# Editing a nanobody against a DUF3168 domain protein

A protein surface made largely of helices offers a binder an awkward mixture of chemistry. At this site on a DUF3168 domain-containing protein from Stakelama marina, nonpolar side chains lay among glutamines and threonines, with a glutamate on one helix and a short stretch of strand nearby. A binder had to cover the greasy parts while leaving the polar groups with partners, whether its own atoms or water.

Target sequence: MSASVGQAGAPELRFPVDWETLTPLPYRDPPKITSQMTDFVGREILTGGCSRPTKVNGHRELRVDVAVLLSADAEIRATVPHAVHCPTVEQFTAGLVTTFARNNLKADPGAAAGWYRATVVYVWDN

The starting design was a 118-residue nanobody: QVQLQESGGGLVQAGGSLRLSCAASGYTVSEWLNGWYRQAPGKEREFVAAIAQLGSTSYADSVKGRFTISRDNAKNTVYLQMNSLKPEDTAVYYCAAVDPLRPGIRYWGQGTQVTVSS

Predicted structure:
């Protein structure tokens, strides 16, 4: 009866090996991506907040997947953004997912523990 | 009212270590995105490290393996442990904070000087 590992310093849990098969994070209220969030990401790409920036003017959207570890109580224990070669955007998106999920996940017995996928899509007008 | 105050900078020989602190008030460090940036003379401010609400961290390639961002939620303080320092790490270091829900405003400290001599 191995209980959840309370406060692990860094999760050594194996990262999701197959992003396509991770269960989507079950939001109660689907979050909305605001223009301020999209503008922040656009500025980080342009201003060198990234070591490998994506060009904003030629880019119609940017998809960022975040792996989310839930405890059995539907409490978020960890986030791991999928690399998009932009560390500030990766961490910002992980932070958004954490904030969006706070008190906003469907309660479902037995399905709560494990790794899930949250996807954030930033969209720019051409 | 959000305020960030850096400390811990100074002069250190190459190969040495320093620990920077960023005391935060007006928000809870575990609820926002926190990070460190640096600016060398004549250069643009560049990203160093970030820590998200649940402790996920990211680093600039130039500091990976040498620098560690961390925080102490009880003291509402963010840290940057800098090991194996090089002369090219010489810069003013700034801590920064962003509310992910209102990212139009990024908050900055006043900066702390780090000088690495050879």

Residues are numbered sequentially along each chain, not by an antibody scheme. Every structure described here, and every gain, loss or tie, was computed rather than measured.

In the starting model, the binder's CDR2 loop lay along the target helix that carries Gln91 and Gly95, and reached the strand at Ala78. Leu33 of CDR1 and Phe47 of the framework rested on the same helix, while CDR3 bridged across to the helix bearing the target's Phe40 and Glu44. Each variant added one edit to the current lead, which at first was the starting design.

## Q53L

The Q53L variant was predicted to bind the target more tightly than the starting design. The binder's Gln53, in CDR2, had rested against the target's Gly95 and Thr98, hydrogen bonding to the Gly95 backbone and to Thr99. Leucine kept the nonpolar contact and gave up the polar ones. Glycine leaves a flat patch on a helix, and leucine may have covered it without the cost of stripping water from an amide. Q53L was carried forward.

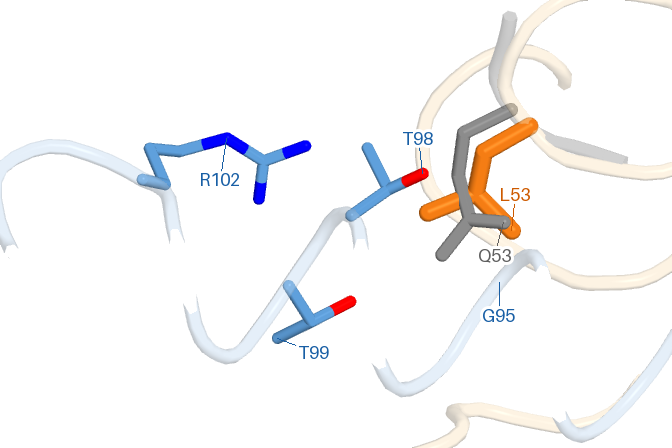
Q53L beside the target's Gly95, Thr98, Thr99 and Arg102, with the old side chain in gray, the new one in orange and target residues in blue. Only one of the repeated predictions is pictured each time, with dashes for its possible hydrogen bonds; the discussion ignores those that don't recur across predictions.

## L54G

With L54G, the binder was expected to engage the target far less readily. Leu54 of CDR2 had nestled against the target's Ile76, Ala78 and Thr98, where strand and helix meet, whereas glycine only grazed that area. CDR3 also lost contacts with the target's Gly95, Phe100 and Phe40. The leucine therefore seemed to help seat the whole binder, and it was retained.

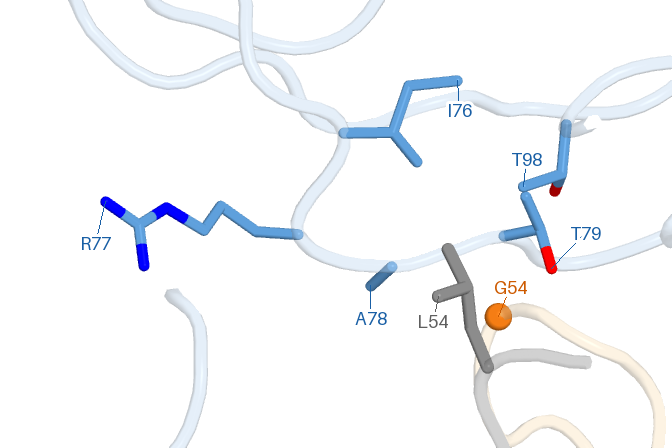
L54G with the target's Ile76, Arg77, Ala78, Thr79 and Thr98.

## L54I

Relative to the current lead, L54I probably bound much worse, according to the prediction. Isoleucine still reached the target's Ile76 but no longer Ala78 or Thr98. The binder shifted, and its Leu101 left the target's Phe100. Isoleucine matches leucine in size but branches closer to the backbone, which suggested that this spot selected for shape as well as hydrophobicity.

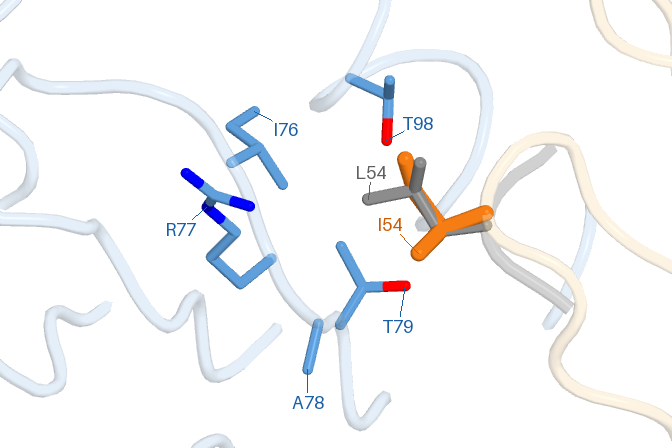
L54I with the target's Ile76, Arg77, Ala78, Thr79 and Thr98.

## P100W

The P100W variant was predicted to bind far more weakly than the current lead. The binder's Pro100, in CDR3, had sat against the target's Gly95 and Leu96. With tryptophan there, the complex could not be modelled reliably, so no new contacts could be trusted. A large indole may not have fitted so close to the helix, and the loop also lost proline's rigidity.

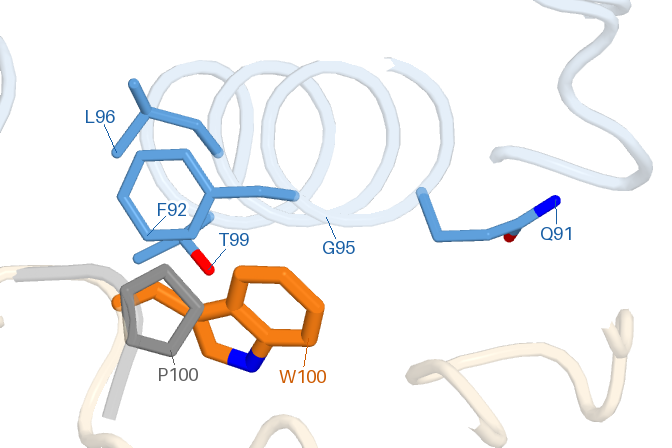
P100W with the target's Gln91, Phe92, Gly95, Leu96 and Thr99.

## P103L

Once P103L was introduced, the binder was expected to bind much less readily. Pro103 of CDR3 had touched both target helices, at Gln36, Met37 and Phe40 on one and Phe92 on the other. The leucine variant had no dependable placement on the target. Since both residues are nonpolar, proline's compact ring or its restraint on the backbone was probably what mattered.

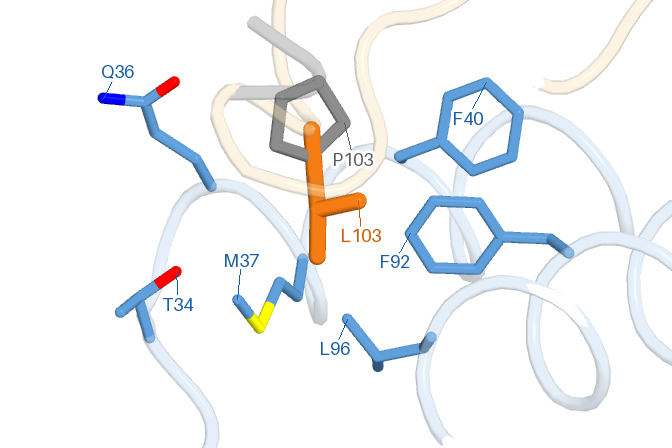
P103L, laid onto the earlier design's pose, with the target's Thr34, Gln36, Met37, Phe40, Phe92 and Leu96.

## S58V

Against the current lead, S58V brought a large drop in predicted binding. The binder's Ser58, in CDR2, had touched the target's Pro87 and Gln91 and hydrogen bonded to the latter. Valine still touched both but had no hydroxyl to offer. The binder's Thr57 also lost its backbone hydrogen bond to Gln91, Ala50 lost contact with that residue, and Phe47 left Pro87. A small polar side chain appeared to hold this cluster together.

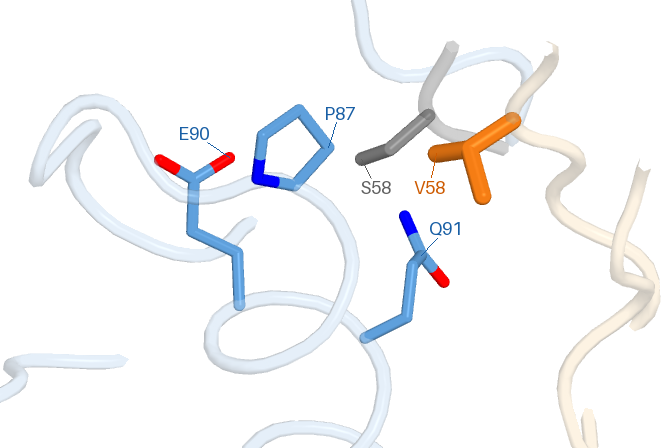
S58V with the target's Pro87, Glu90 and Gln91.

## L33K

The L33K variant was likely, by computation, to bind far less tightly than the current lead. Leu33 of CDR1 had lain against the target's Gln91 and Phe92, and with lysine the binding arrangement became uncertain. Burying a charge beside a phenyl ring, in a space that suited leucine, was a plausible cause.

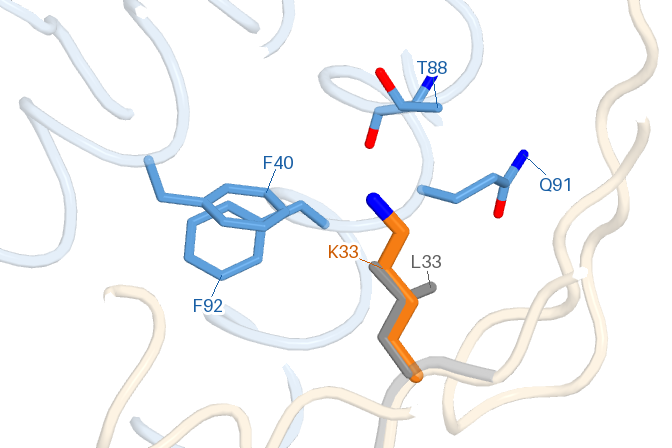
L33K, laid onto the earlier design's pose, with the target's Phe40, Thr88, Gln91 and Phe92.

## L54F

Carrying L54F, the binder was predicted to bind much less readily. The fit of its Leu54 against the target's Ile76, Ala78 and Thr98 gave way to a complex too uncertain to interpret. With a smaller residue, an isomer and now an aromatic ring all faring poorly, the simplest inference was a niche closely matched to leucine. The current lead still held only Q53L.

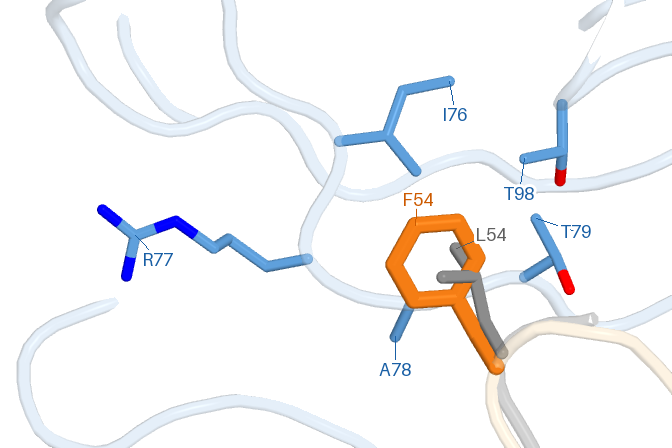
L54F with the target's Ile76, Arg77, Ala78, Thr79 and Thr98.

## S58M

Compared with the current lead, S58M was expected to bind far worse. No trustworthy model emerged to show what replaced the serine's contacts with the target's Pro87 and Gln91. Like valine, methionine is larger than serine and lacks its hydroxyl, so these variants could not separate crowding from the loss of a hydrogen bond.

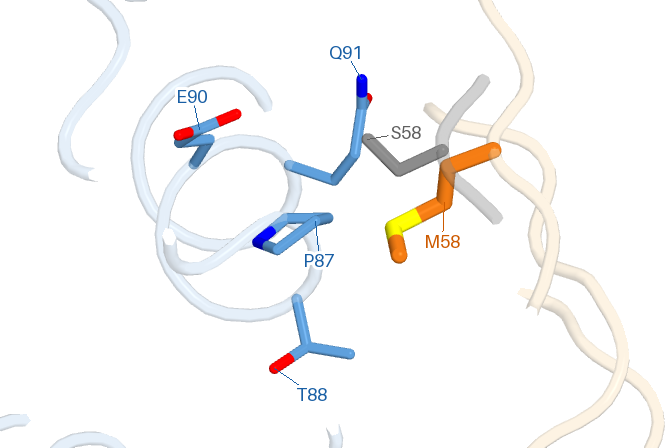
S58M with the target's Pro87, Thr88, Glu90 and Gln91.

## A52S

The A52S variant was predicted to bind more tightly than the current lead. Ala52 of CDR2 had simply leaned on the target's Gln91. Serine kept that contact and added hydrogen bonds to the backbone of Gln91 and Gly95, while the binder's Leu54 gained contact with the target's Arg77. A hydroxyl adds little bulk, which probably let it reach the helix backbone without pushing the loop away. A52S joined Q53L in the lead.

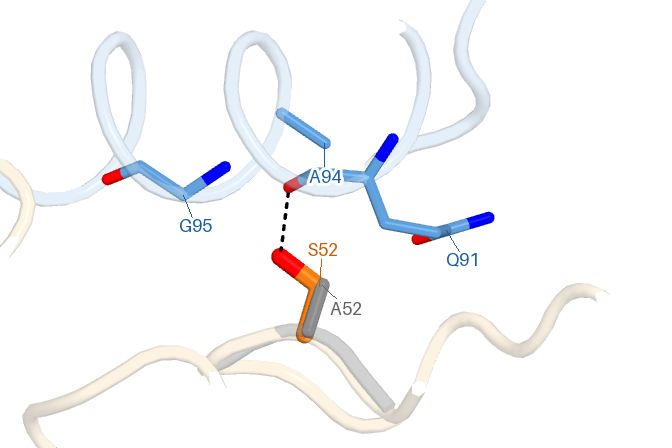
A52S with the target's Gln91, Ala94 and Gly95.

## A50M

With A50M added, the binder was expected to engage the target more readily. Its Ala50, at the start of CDR2, had touched only the target's Gln91, and methionine extended the contact to Thr88, about a turn earlier on the helix. The flexible side chain seemed to fill space that alanine had left empty. The current lead became A50M/A52S/Q53L.

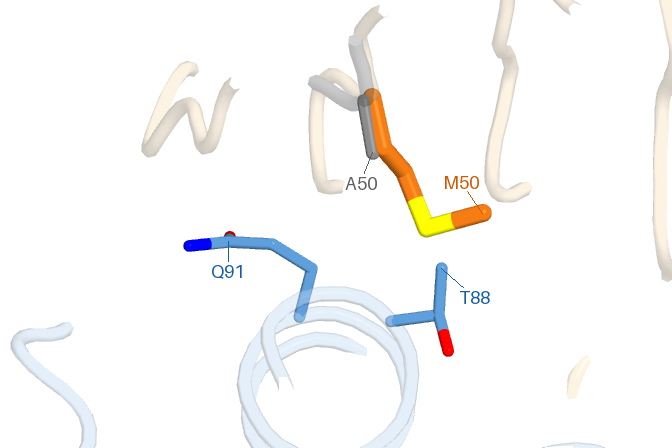
A50M with the target's Thr88 and Gln91.

## L33F

Relative to this lead, L33F was predicted to bind much worse. Phenylalanine kept the leucine's contacts with the target's Gln91 and Phe92 and also reached Gly95. However, the binder's Met50 left Gln91, Ser52 lost its hydrogen bond to that residue's backbone, and Phe47 left Pro87. The ring apparently enlarged its own footprint by displacing its neighbors. Together with the lysine result, this pointed to a need for a medium-sized nonpolar residue.

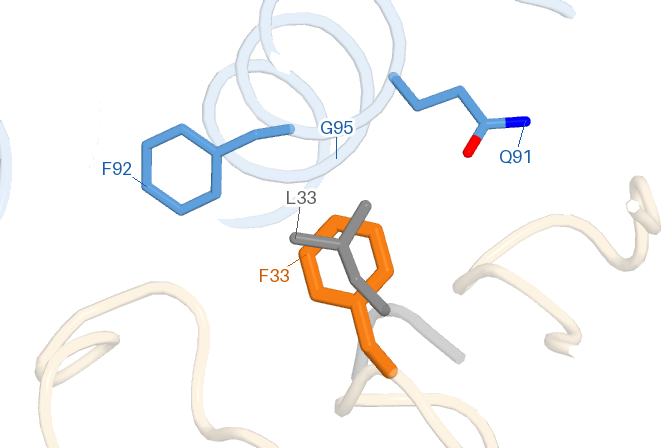
L33F with the target's Gln91, Phe92 and Gly95.

## E31L

The E31L variant was predicted to bind about as well as the current lead. Glu31 of CDR1 had only brushed the target's Arg102, and leucine did the same. Although glutamate and arginine carry opposite charges, this loose pairing seemed to contribute little. The edit was not kept.

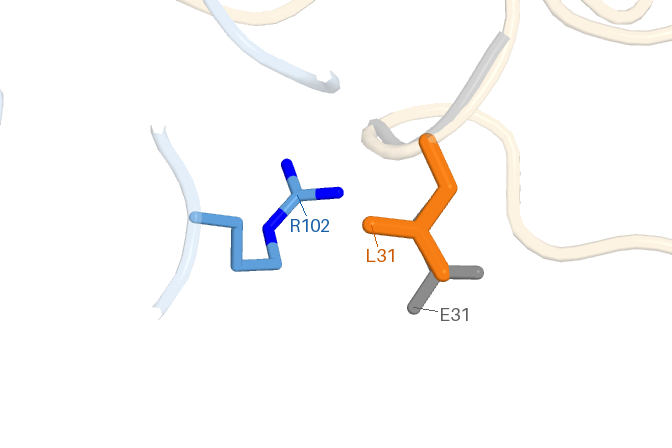
E31L with the target's Arg102.

## Y59M

After Y59M, the binder was expected to bind much as before. Its Tyr59, at the end of CDR2, had been in marginal contact with the target's Pro87, and methionine made no consistent contact at all. There was probably little to lose at this edge of the interface, and the lead kept its tyrosine.

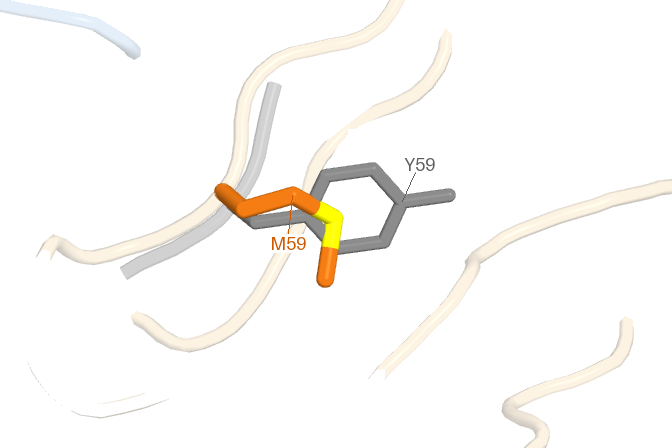
Y59M, with no target residue close enough to be drawn.

## P100G

Set against the current lead, P100G showed far weaker predicted binding. Where the binder's proline had pressed on the target's Gly95 and Leu96, glycine merely skimmed Met37, Phe92 and Leu96. Because shrinking this residue was harmful, just as enlarging it had been, bulk alone could not explain both results. Proline likely supplied a snug fit and a well-defined loop shape.

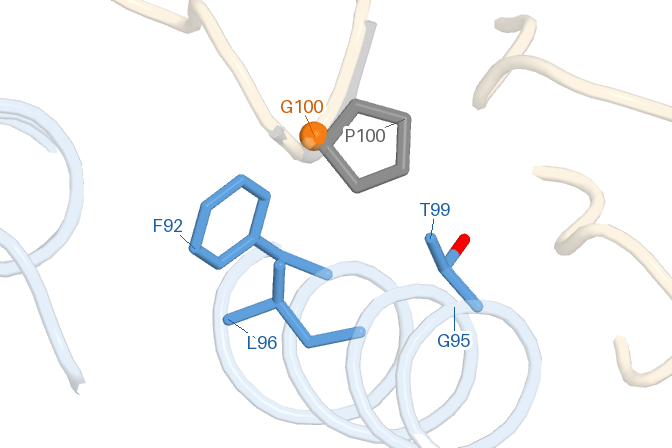
P100G with the target's Phe92, Gly95, Leu96 and Thr99.

## L53G

The L53G variant was predicted to bind less tightly than the current lead and was not adopted. Glycine gave up the leucine's hold on the target's Gly95 and Thr98. The binder's neighboring Ser52 also lost its contact with Gln91 and its hydrogen bonds to the helix backbone. As leucine had outperformed both glutamine and glycine, a substantial nonpolar side chain seemed best here, perhaps partly because it steadied the serine.

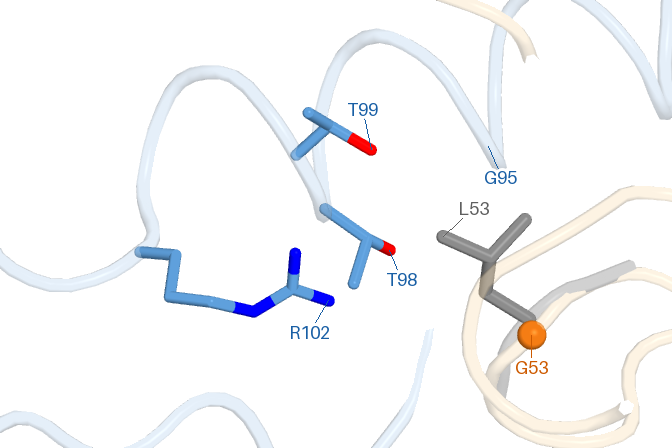
L53G with the target's Gly95, Thr98, Thr99 and Arg102.

## The final design

The best design overall was A50M/A52S/Q53L, with a confidently modelled interface and much stronger predicted binding than the starting nanobody.

Final sequence: QVQLQESGGGLVQAGGSLRLSCAASGYTVSEWLNGWYRQAPGKEREFVAMISLLGSTSYADSVKGRFTISRDNAKNTVYLQMNSLKPEDTAVYYCAAVDPLRPGIRYWGQGTQVTVSS

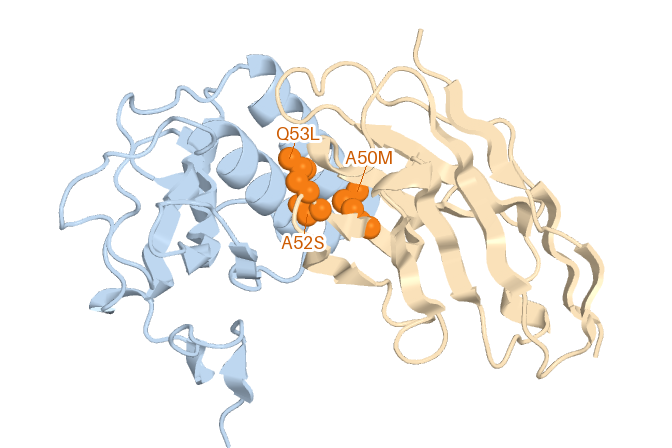
The whole final complex, with the target in pale blue, the binder in pale orange and the side chains that differ from the start as orange spheres.

## What the target wants from a binder

The predictions favored a close fit along the target helix from Pro87 to Phe100, centered on Gln91. Around that glutamine they favored small polar residues in the binder: Ser52 bonding to the helix backbone and Ser58 to Gln91, supported by Ser56 and the Thr57 backbone. Beside these they favored aliphatic cover, with Met50 on the target's Thr88, Leu33 on Phe92, Leu53 over Gly95 and Thr98, and Leu54 between helix and strand.

In CDR3, the models preferred proline at binder positions 100 and 103. The binder's Phe47, Val98 and Leu101 added nonpolar contacts and its Arg106 formed a salt bridge with the target's Glu44, but none of these was varied. Peripheral binder positions 31 and 59 tolerated the edits tried.

The predictions argued against aromatic rings at binder positions 33, 54 and 100, lysine at 33, isoleucine at 54, leucine at 103, larger nonpolar residues at 58, and glycine at 53, 54 or 100. They favored modest edits that improved local fit while leaving the neighboring contacts intact.